The target is SmtB, a helix-turn-helix transcriptional repressor from Brevibacterium.

Target sequence: MRMARDAYPHLKFDDNGEPCIPDDLTDAQAIELTADIFKVLATPSRLRILLALSHSPLTVSELVLLTNLSQPLVSQHLRTLRNQRLVSVKRSGREAHYEVTDHHVTHIIQDALAHSAELCD

The binding site is largely helical, with contributions from loops and a strand, and it mixes nonpolar patches with acidic side chains and histidines. The binder is a 66-residue minibinder that meets this surface with two helices.

Starting binder sequence: SRAVRHLRRKIDIFRAYIRTVERGLRQVGGGHAERLRFAIALGRESIRELQRRLRAQQRLDRAAAQ

Modelled complex:
Amino acid sequence: MRMARDAYPHLKFDDNGEPCIPDDLTDAQAIELTADIFKVLATPSRLRILLALSHSPLTVSELVLLTNLSQPLVSQHLRTLRNQRLVSVKRSGREAHYEVTDHHVTHIIQDALAHSAELCD
Amino acid sequence: SRAVRHLRRKIDIFRAYIRTVERGLRQVGGGHAERLRFAIALGRESIRELQRRLRAQQRLDRAAAQ
């Protein structure tokens, strides 16, 4: 099955439908995407939300309870995280559940937090 | 070793989250309580995996010191 071109708007495709990824562009694109992830992560309240979600999907009301942030702030951060594709929403029952799209991001946050704790000791 | 300290810190992070969820669990019922219990169970499984990795790393450290 061929990947849809509209799922990867930044890539060129050859005559066979395969993506063309030059080594130089891949490195630069990866660095820019990585920088964007860290910009999103650079807000303490968003980090708290992502850490809470690292264990299982949660609703807005559960996140409010666990992070002790206001509901408007939690909702605003979830919108930002969803736009950046760091979380996704699933509907199950009466309330929407949010979950992390990729555990690599949660591992990065957990590793950074562990490292920071070592520096404070 | 640095690897051992890092794994211990990750375990501590997961334990802190479980304590936070346990406090929240006391304040909710019904479907929310079931969801928080599930989150605790997943967190405990993550800790067990990290503890297995920690023991493996400690064995490597002892072997390297010999």

All structures and binding outcomes described here are computed predictions, and none comes from an experiment.

In the starting design, binder helix 1 runs from target Asp111, Ala114 and their neighbours, past Ala52 and His55, to Leu65 and Leu66. Helix 2 meets target Ser56, Pro57, Glu62 and His97. Each trial makes one replacement in the running best, which is initially the starting design, and the replacement is carried forward only if the variant ranks higher.

## Trial 1: Lys10 to Tyr

Binder Lys10, on helix 1, forms a salt bridge with target Asp111 and is replaced by Tyr. The variant ranks lower than the starting design and is set aside. It cannot be placed on the target with confidence, so its contacts are unknown. Tyrosine has no positive charge, which suggests that the cost lies in losing the pairing with the aspartate.

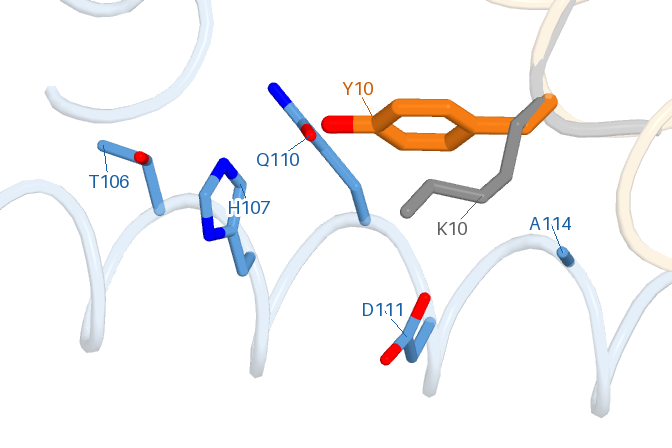
Binder Lys10 to Tyr is overlaid on the earlier design's pose, with the old side chain in gray, the new one in orange and target residues, including Gln110 and Asp111, in blue. The close-ups each come from a single predicted structure, whose polar contacts are dashed; the text follows the consensus of the predictions, so the two can differ.

## Trial 2: Arg35 to Ser

Ser replaces binder Arg35 on helix 2. The arginine lies against target Glu62 and His97, forming a salt bridge with the first and a hydrogen bond with the second, and it also hydrogen bonds to the backbone of target Pro57. Predicted affinity decreases, and Arg35 stays. No reliable model of the complex emerges, but a short, neutral serine is unlikely to span these partners.

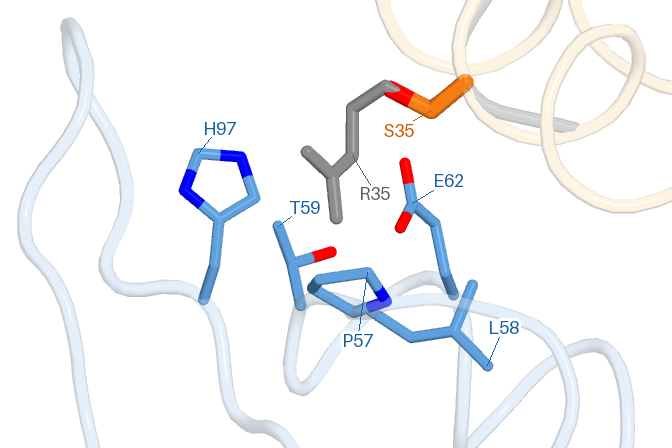
Binder Arg35 to Ser is superimposed on the earlier pose beside target Pro57, Glu62 and His97.

## Trial 3: Lys10 to Asn

Binder Lys10, the salt-bridge partner of target Asp111, now becomes Asn. This variant is expected to be a weaker binder, so the running best is unchanged. Its binding geometry is uncertain. Both asparagine and tyrosine can donate hydrogen bonds, yet neither substitutes for lysine, so the position probably depends on a positive charge at the end of a flexible chain.

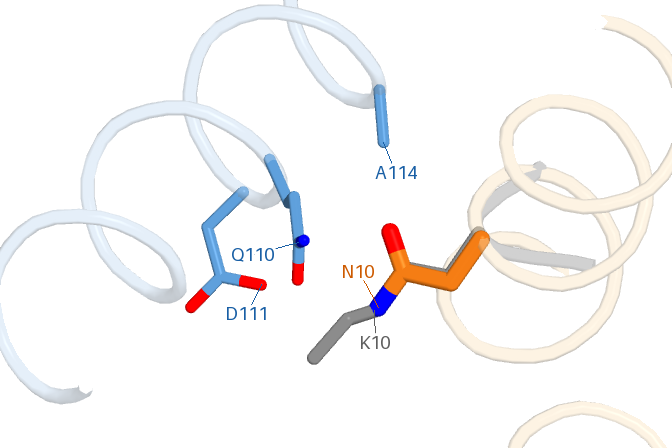
Binder Lys10 to Asn is laid onto the earlier pose with target Gln110, Asp111 and Ala114.

## Trial 4: Arg35 to Trp

Trp takes the place of binder Arg35, which links target Pro57, Glu62 and His97. The design ranks lower and is not kept. The prediction does not settle on a bound arrangement. Since both a large aromatic residue and a small polar one fall short, arginine's value seems to lie in its charge and hydrogen-bonding reach more than in its bulk.

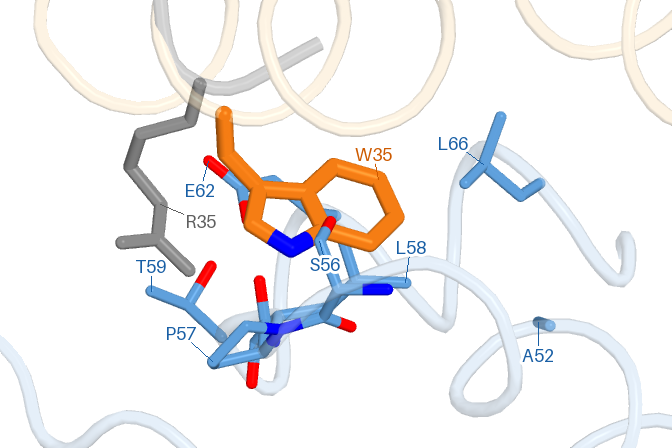
Binder Arg35 to Trp is placed on the earlier pose among target residues including Pro57, Leu58 and Glu62.

## Trial 5: Gly43 to Ala

Binder Gly43, within helix 2, has no consistent contact with the target and is replaced by Ala. The modelled interface improves, and this variant becomes the running best.

The new methyl group rests against target His55. Elsewhere, binder Tyr17 gains a hydrogen bond to the backbone of target Ala52, while binder Thr20 and Leu42 lose their contacts with target Leu66 and Ser56, respectively. The gain may come from the added packing, from alanine's greater tendency to form a helix, or from both.

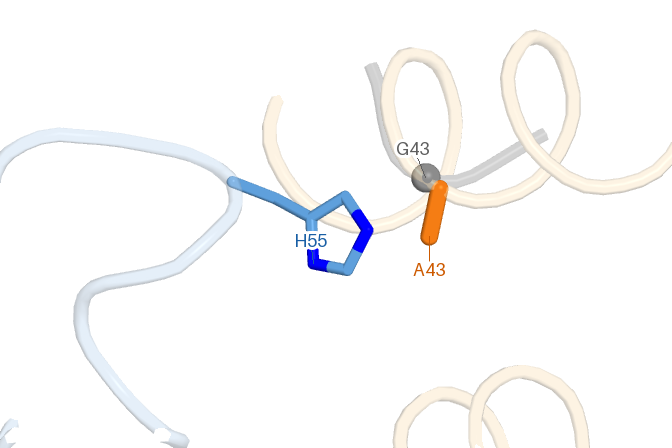
Binder Gly43 to Ala is shown beside target His55.

## Trial 6: His32 to Gln

On helix 2, binder His32 lies against target Glu62 and hydrogen bonds to it. With Gln in its place, predicted affinity decreases, and the histidine is retained. The variant's contacts cannot be assigned reliably. Glutamine can also donate a hydrogen bond to a carboxylate, so the ring may matter because it presents its donor more rigidly and supplies a flat packing surface.

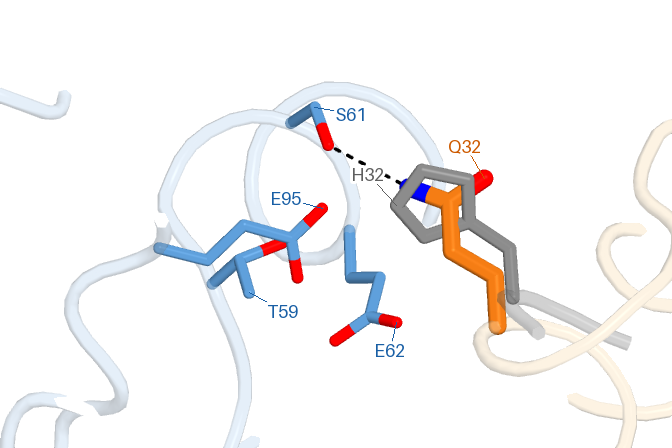
Binder His32 to Gln appears with target Thr59, Ser61, Glu62 and Glu95.

## Trial 7: Ser46 to Tyr

Binder Ser46, on helix 2, only grazes target His55 and is replaced by Tyr. The variant ranks lower than the running best and is dropped. There is no dependable structure to explain the result. Serine has little contact to lose, so one possibility is that the large, rigid ring crowds this edge of the interface.

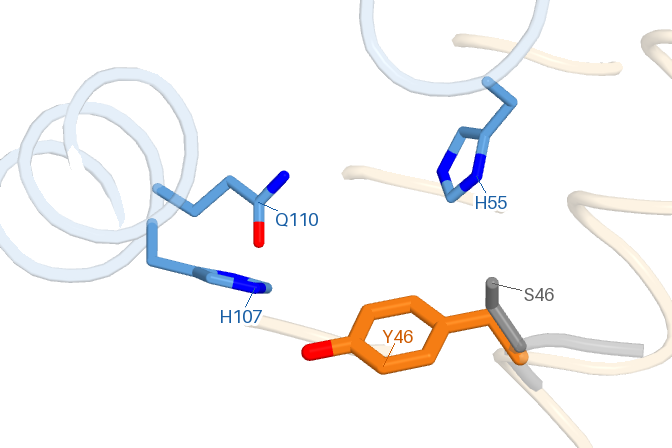
Binder Ser46 to Tyr is drawn with target His55, His107 and Gln110.

## Trial 8: Tyr17 to Thr

Thr replaces binder Tyr17, a helix 1 residue that sits against target Ala52 and His55 and hydrogen bonds to the Ala52 backbone. Predicted affinity decreases sharply, and Tyr17 stays. Although the variant has no trustworthy placement, its chemistry suggests a reason. Threonine keeps a hydroxyl but holds it close to the binder backbone, and it has no ring to fill the space that tyrosine occupies.

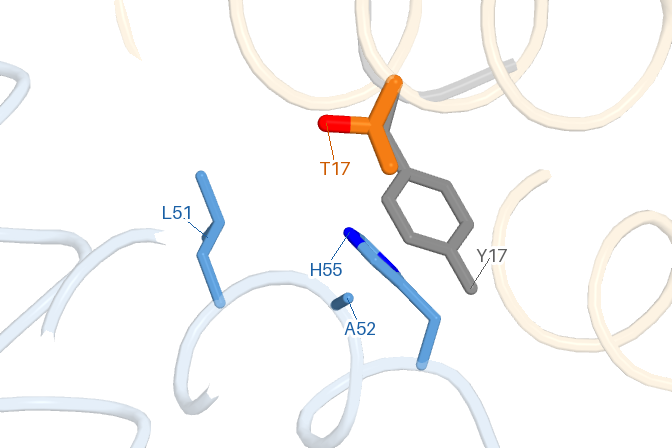
Binder Tyr17 to Thr is shown with target Leu51, Ala52 and His55.

## Trial 9: Leu42 to Asn

Binder Leu42, on helix 2, leans on target His55 in the running best and is replaced by Asn. The variant ranks far higher and becomes the running best, carrying both Asn42 and Ala43.

Asn42 keeps the packing against target His55 and adds a hydrogen bond to its backbone. Binder Thr20 regains contact with target Leu66, and binder Arg35 gains a salt bridge with target Glu95 while losing its hydrogen bond to target Pro57. Asparagine is broadly similar to leucine in shape, so the likely advantage is an amide that satisfies a backbone polar group, although the shifts elsewhere may contribute.

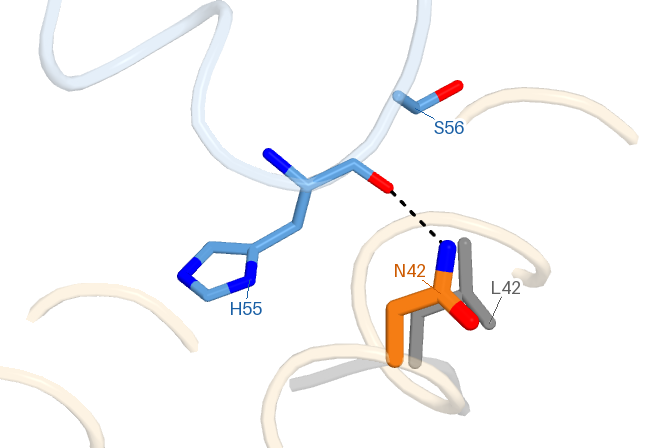
Binder Leu42 to Asn appears beside target His55 and Ser56.

## Trial 10: Ala43 to Leu

Binder Ala43, whose methyl group meets target His55, is enlarged to Leu. The modelled interface deteriorates, so alanine is kept. Leu43 still contacts the histidine, but binder Asn42 no longer packs against it. Binder Tyr17 also loses its hydrogen bond to target Ala52, and binder Thr20 parts from target Leu66. The larger side chain probably props the binder away from the surface, making alanine a better fit than either glycine or leucine.

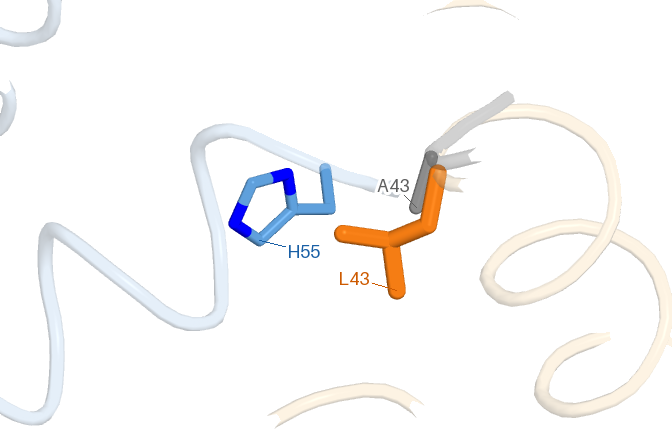
Binder Ala43 to Leu is drawn next to target His55.

## Trial 11: Arg5 to Lys

Binder Arg5, early in helix 1, has only marginal contact with target Glu118 and is replaced by Lys. The ranking is essentially unchanged, and the running best stands. Lysine brushes the same glutamate just as lightly, consistent with a charge-preserving replacement at the periphery.

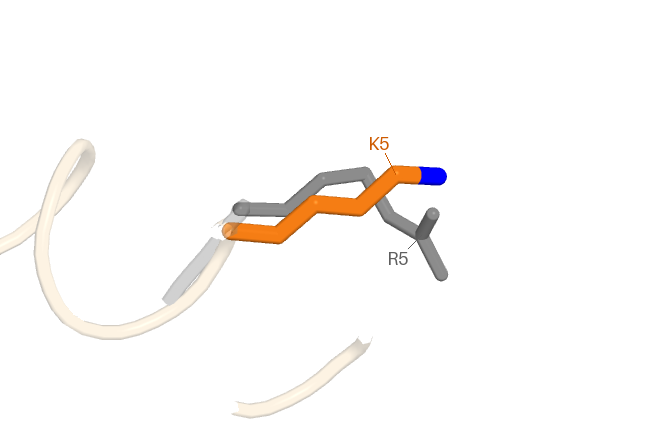
Binder Arg5 to Lys is shown with no target residue close enough to be drawn.

## Trial 12: Arg9 to Asn

Asn replaces binder Arg9, which extends from helix 1 along target Ala114, Ala117 and Glu118 and forms a salt bridge with target Asp121. Predicted affinity stays about the same, and the replacement is not carried forward.

Asn9 still touches both target alanines and hydrogen bonds to the backbone of Ala114. Its contacts with the two acidic residues are gone, as is the contact between binder Thr20 and target Leu66. The new hydrogen bond may offset these losses, or a salt bridge to the target's last residue, which is probably mobile, may be worth little.

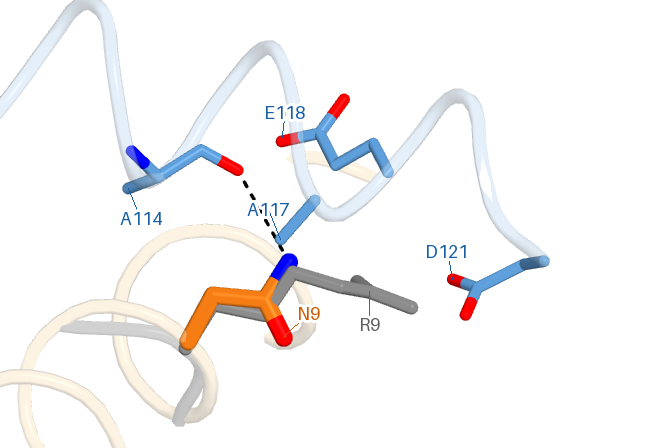
Binder Arg9 to Asn appears with target Ala114, Ala117, Glu118 and Asp121.

## Trial 13: Ser46 to Arg

Binder Ser46, still at the fringe of target His55, is changed to Arg. The variant ranks about level with the running best, which keeps its serine. Arg46 makes only glancing contact with the histidine, and binder Arg35 loses its salt bridge with target Glu95 at no evident net cost. A flexible arginine may avoid crowding more easily than tyrosine, although the two are tested in different backgrounds.

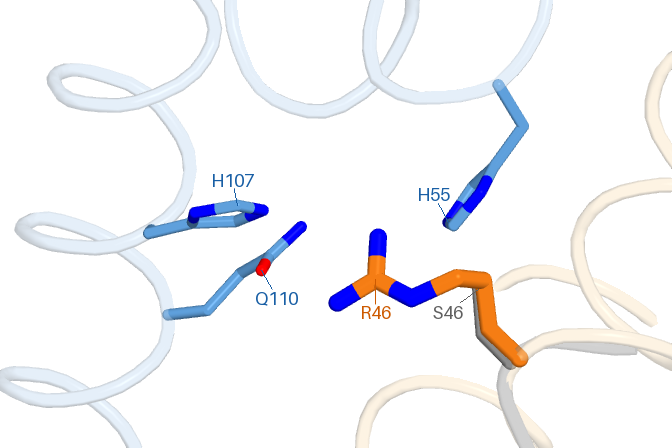
Binder Ser46 to Arg is shown with target His55, His107 and Gln110.

## Trial 14: His32 to Leu

Leu replaces binder His32, the residue that packs against and hydrogen bonds to target Glu62. The resulting design is expected to be a much weaker binder and is discarded. Its position on the target is unresolved. Leucine offers a carboxylate no hydrogen bond and may shield it from water, which could explain why this loss is larger than the one seen with polar glutamine.

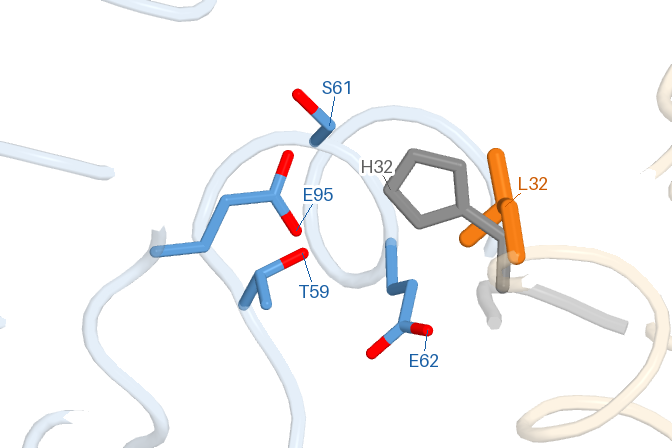
Binder His32 to Leu is drawn with target Thr59, Ser61, Glu62 and Glu95.

## Trial 15: Arg5 to Gly

Binder Arg5, which scarcely reaches target Glu118, is reduced to Gly. Predicted affinity changes little, and the running best remains in place. Gly5 makes no persistent target contact, while binder Arg9 gains a salt bridge with target Glu118. Together with the lysine result, this suggests that the side chain at position 5 contributes little to the interface.

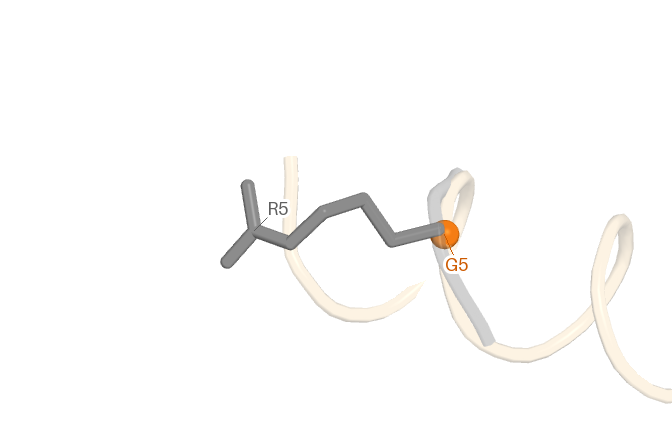
Binder Arg5 to Gly is shown without target residues, as none lies near enough.

## Trial 16: Phe14 to Asp

Binder Phe14, on helix 1, rests against target His55 and Gln110 and is replaced by Asp. Predicted affinity increases, and Asp14 joins Asn42 and Ala43 in the running best. The aspartate gives up the ring's packing and forms a hydrogen bond with target His55. That histidine appears to be better served from this position by a compact hydrogen-bond acceptor than by a bulky nonpolar neighbour.

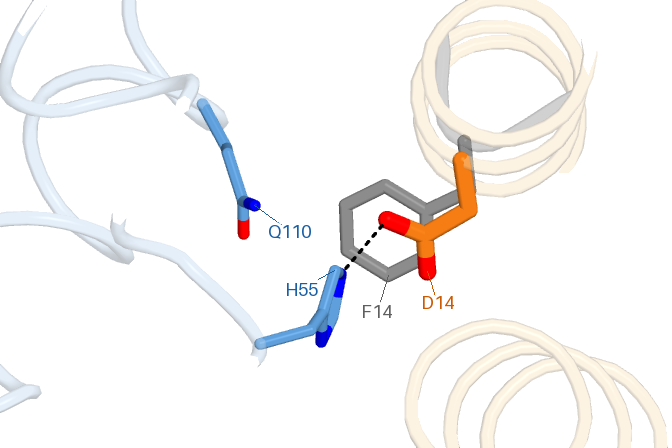
Binder Phe14 to Asp appears beside target His55 and Gln110.

## Trial 17: Phe38 to Val

Val replaces binder Phe38, a helix 2 residue in faint contact with target Ser56. The modelled interface is about as good as before, and the replacement is not adopted. Val38 likewise only skims the serine, so the aromatic ring seems to add little here.

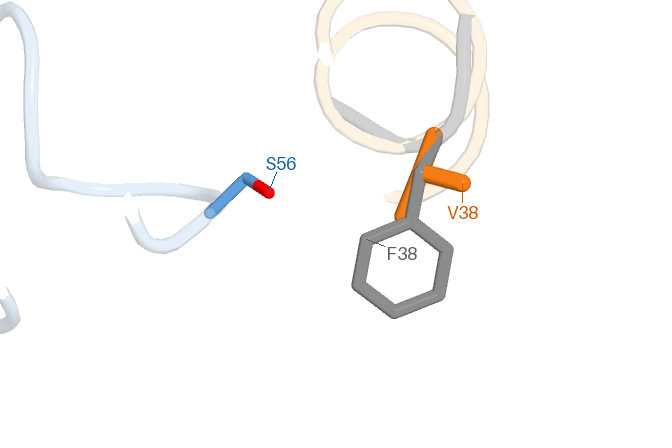
Binder Phe38 to Val is drawn next to target Ser56.

## The highest-ranked design

The best design overall combines Phe14 to Asp, Leu42 to Asn and Gly43 to Ala. It ranks far higher than the starting design, and its interface is predicted with confidence.

Final binder sequence: SRAVRHLRRKIDIDRAYIRTVERGLRQVGGGHAERLRFAIANARESIRELQRRLRAQQRLDRAAAQ

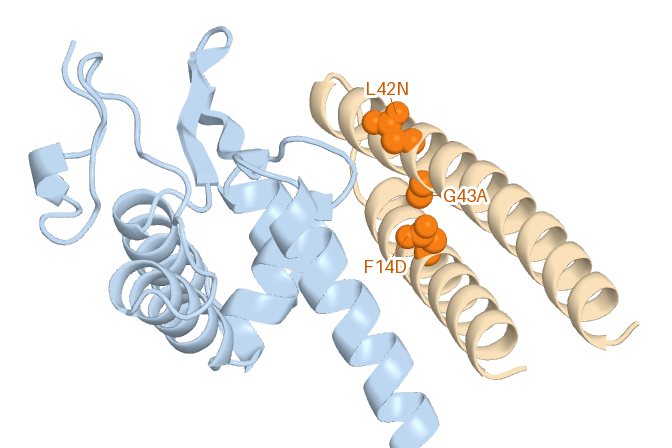
The final complex is shown with the target in pale blue, the binder in pale orange and the side chains that differ from the start as orange spheres.

## What this target wants from a binder

The predictions favor a close, partly polar fit around target His55, which all three retained replacements touch. On the binder, this means an acceptor such as Asp at position 14, an Asn at 42 that reaches the target backbone, and a small Ala at 43. Binder Tyr17 completes the group, packing against the histidine and hydrogen bonding to the backbone of target Ala52.

On either side, the predictions favor specific partners for the target's acidic residues: binder Lys10 for target Asp111, and binder His32 and Arg35 for target Glu62. Binder Ile13 and Val21 supply nonpolar packing against target Leu113 and Leu66, respectively, although no trial tests them. Binder positions 5, 9 and 38 tolerate the replacements tried.

The binder changes to avoid, according to these models, are removing the positive charge at 10 or 35, shortening Tyr17 to Thr, and replacing His32, especially with a nonpolar residue. Added bulk near target His55 also calls for care, since Leu at binder position 43 and Tyr at 46 both lower predicted affinity, whereas flexible Arg at 46 is tolerated.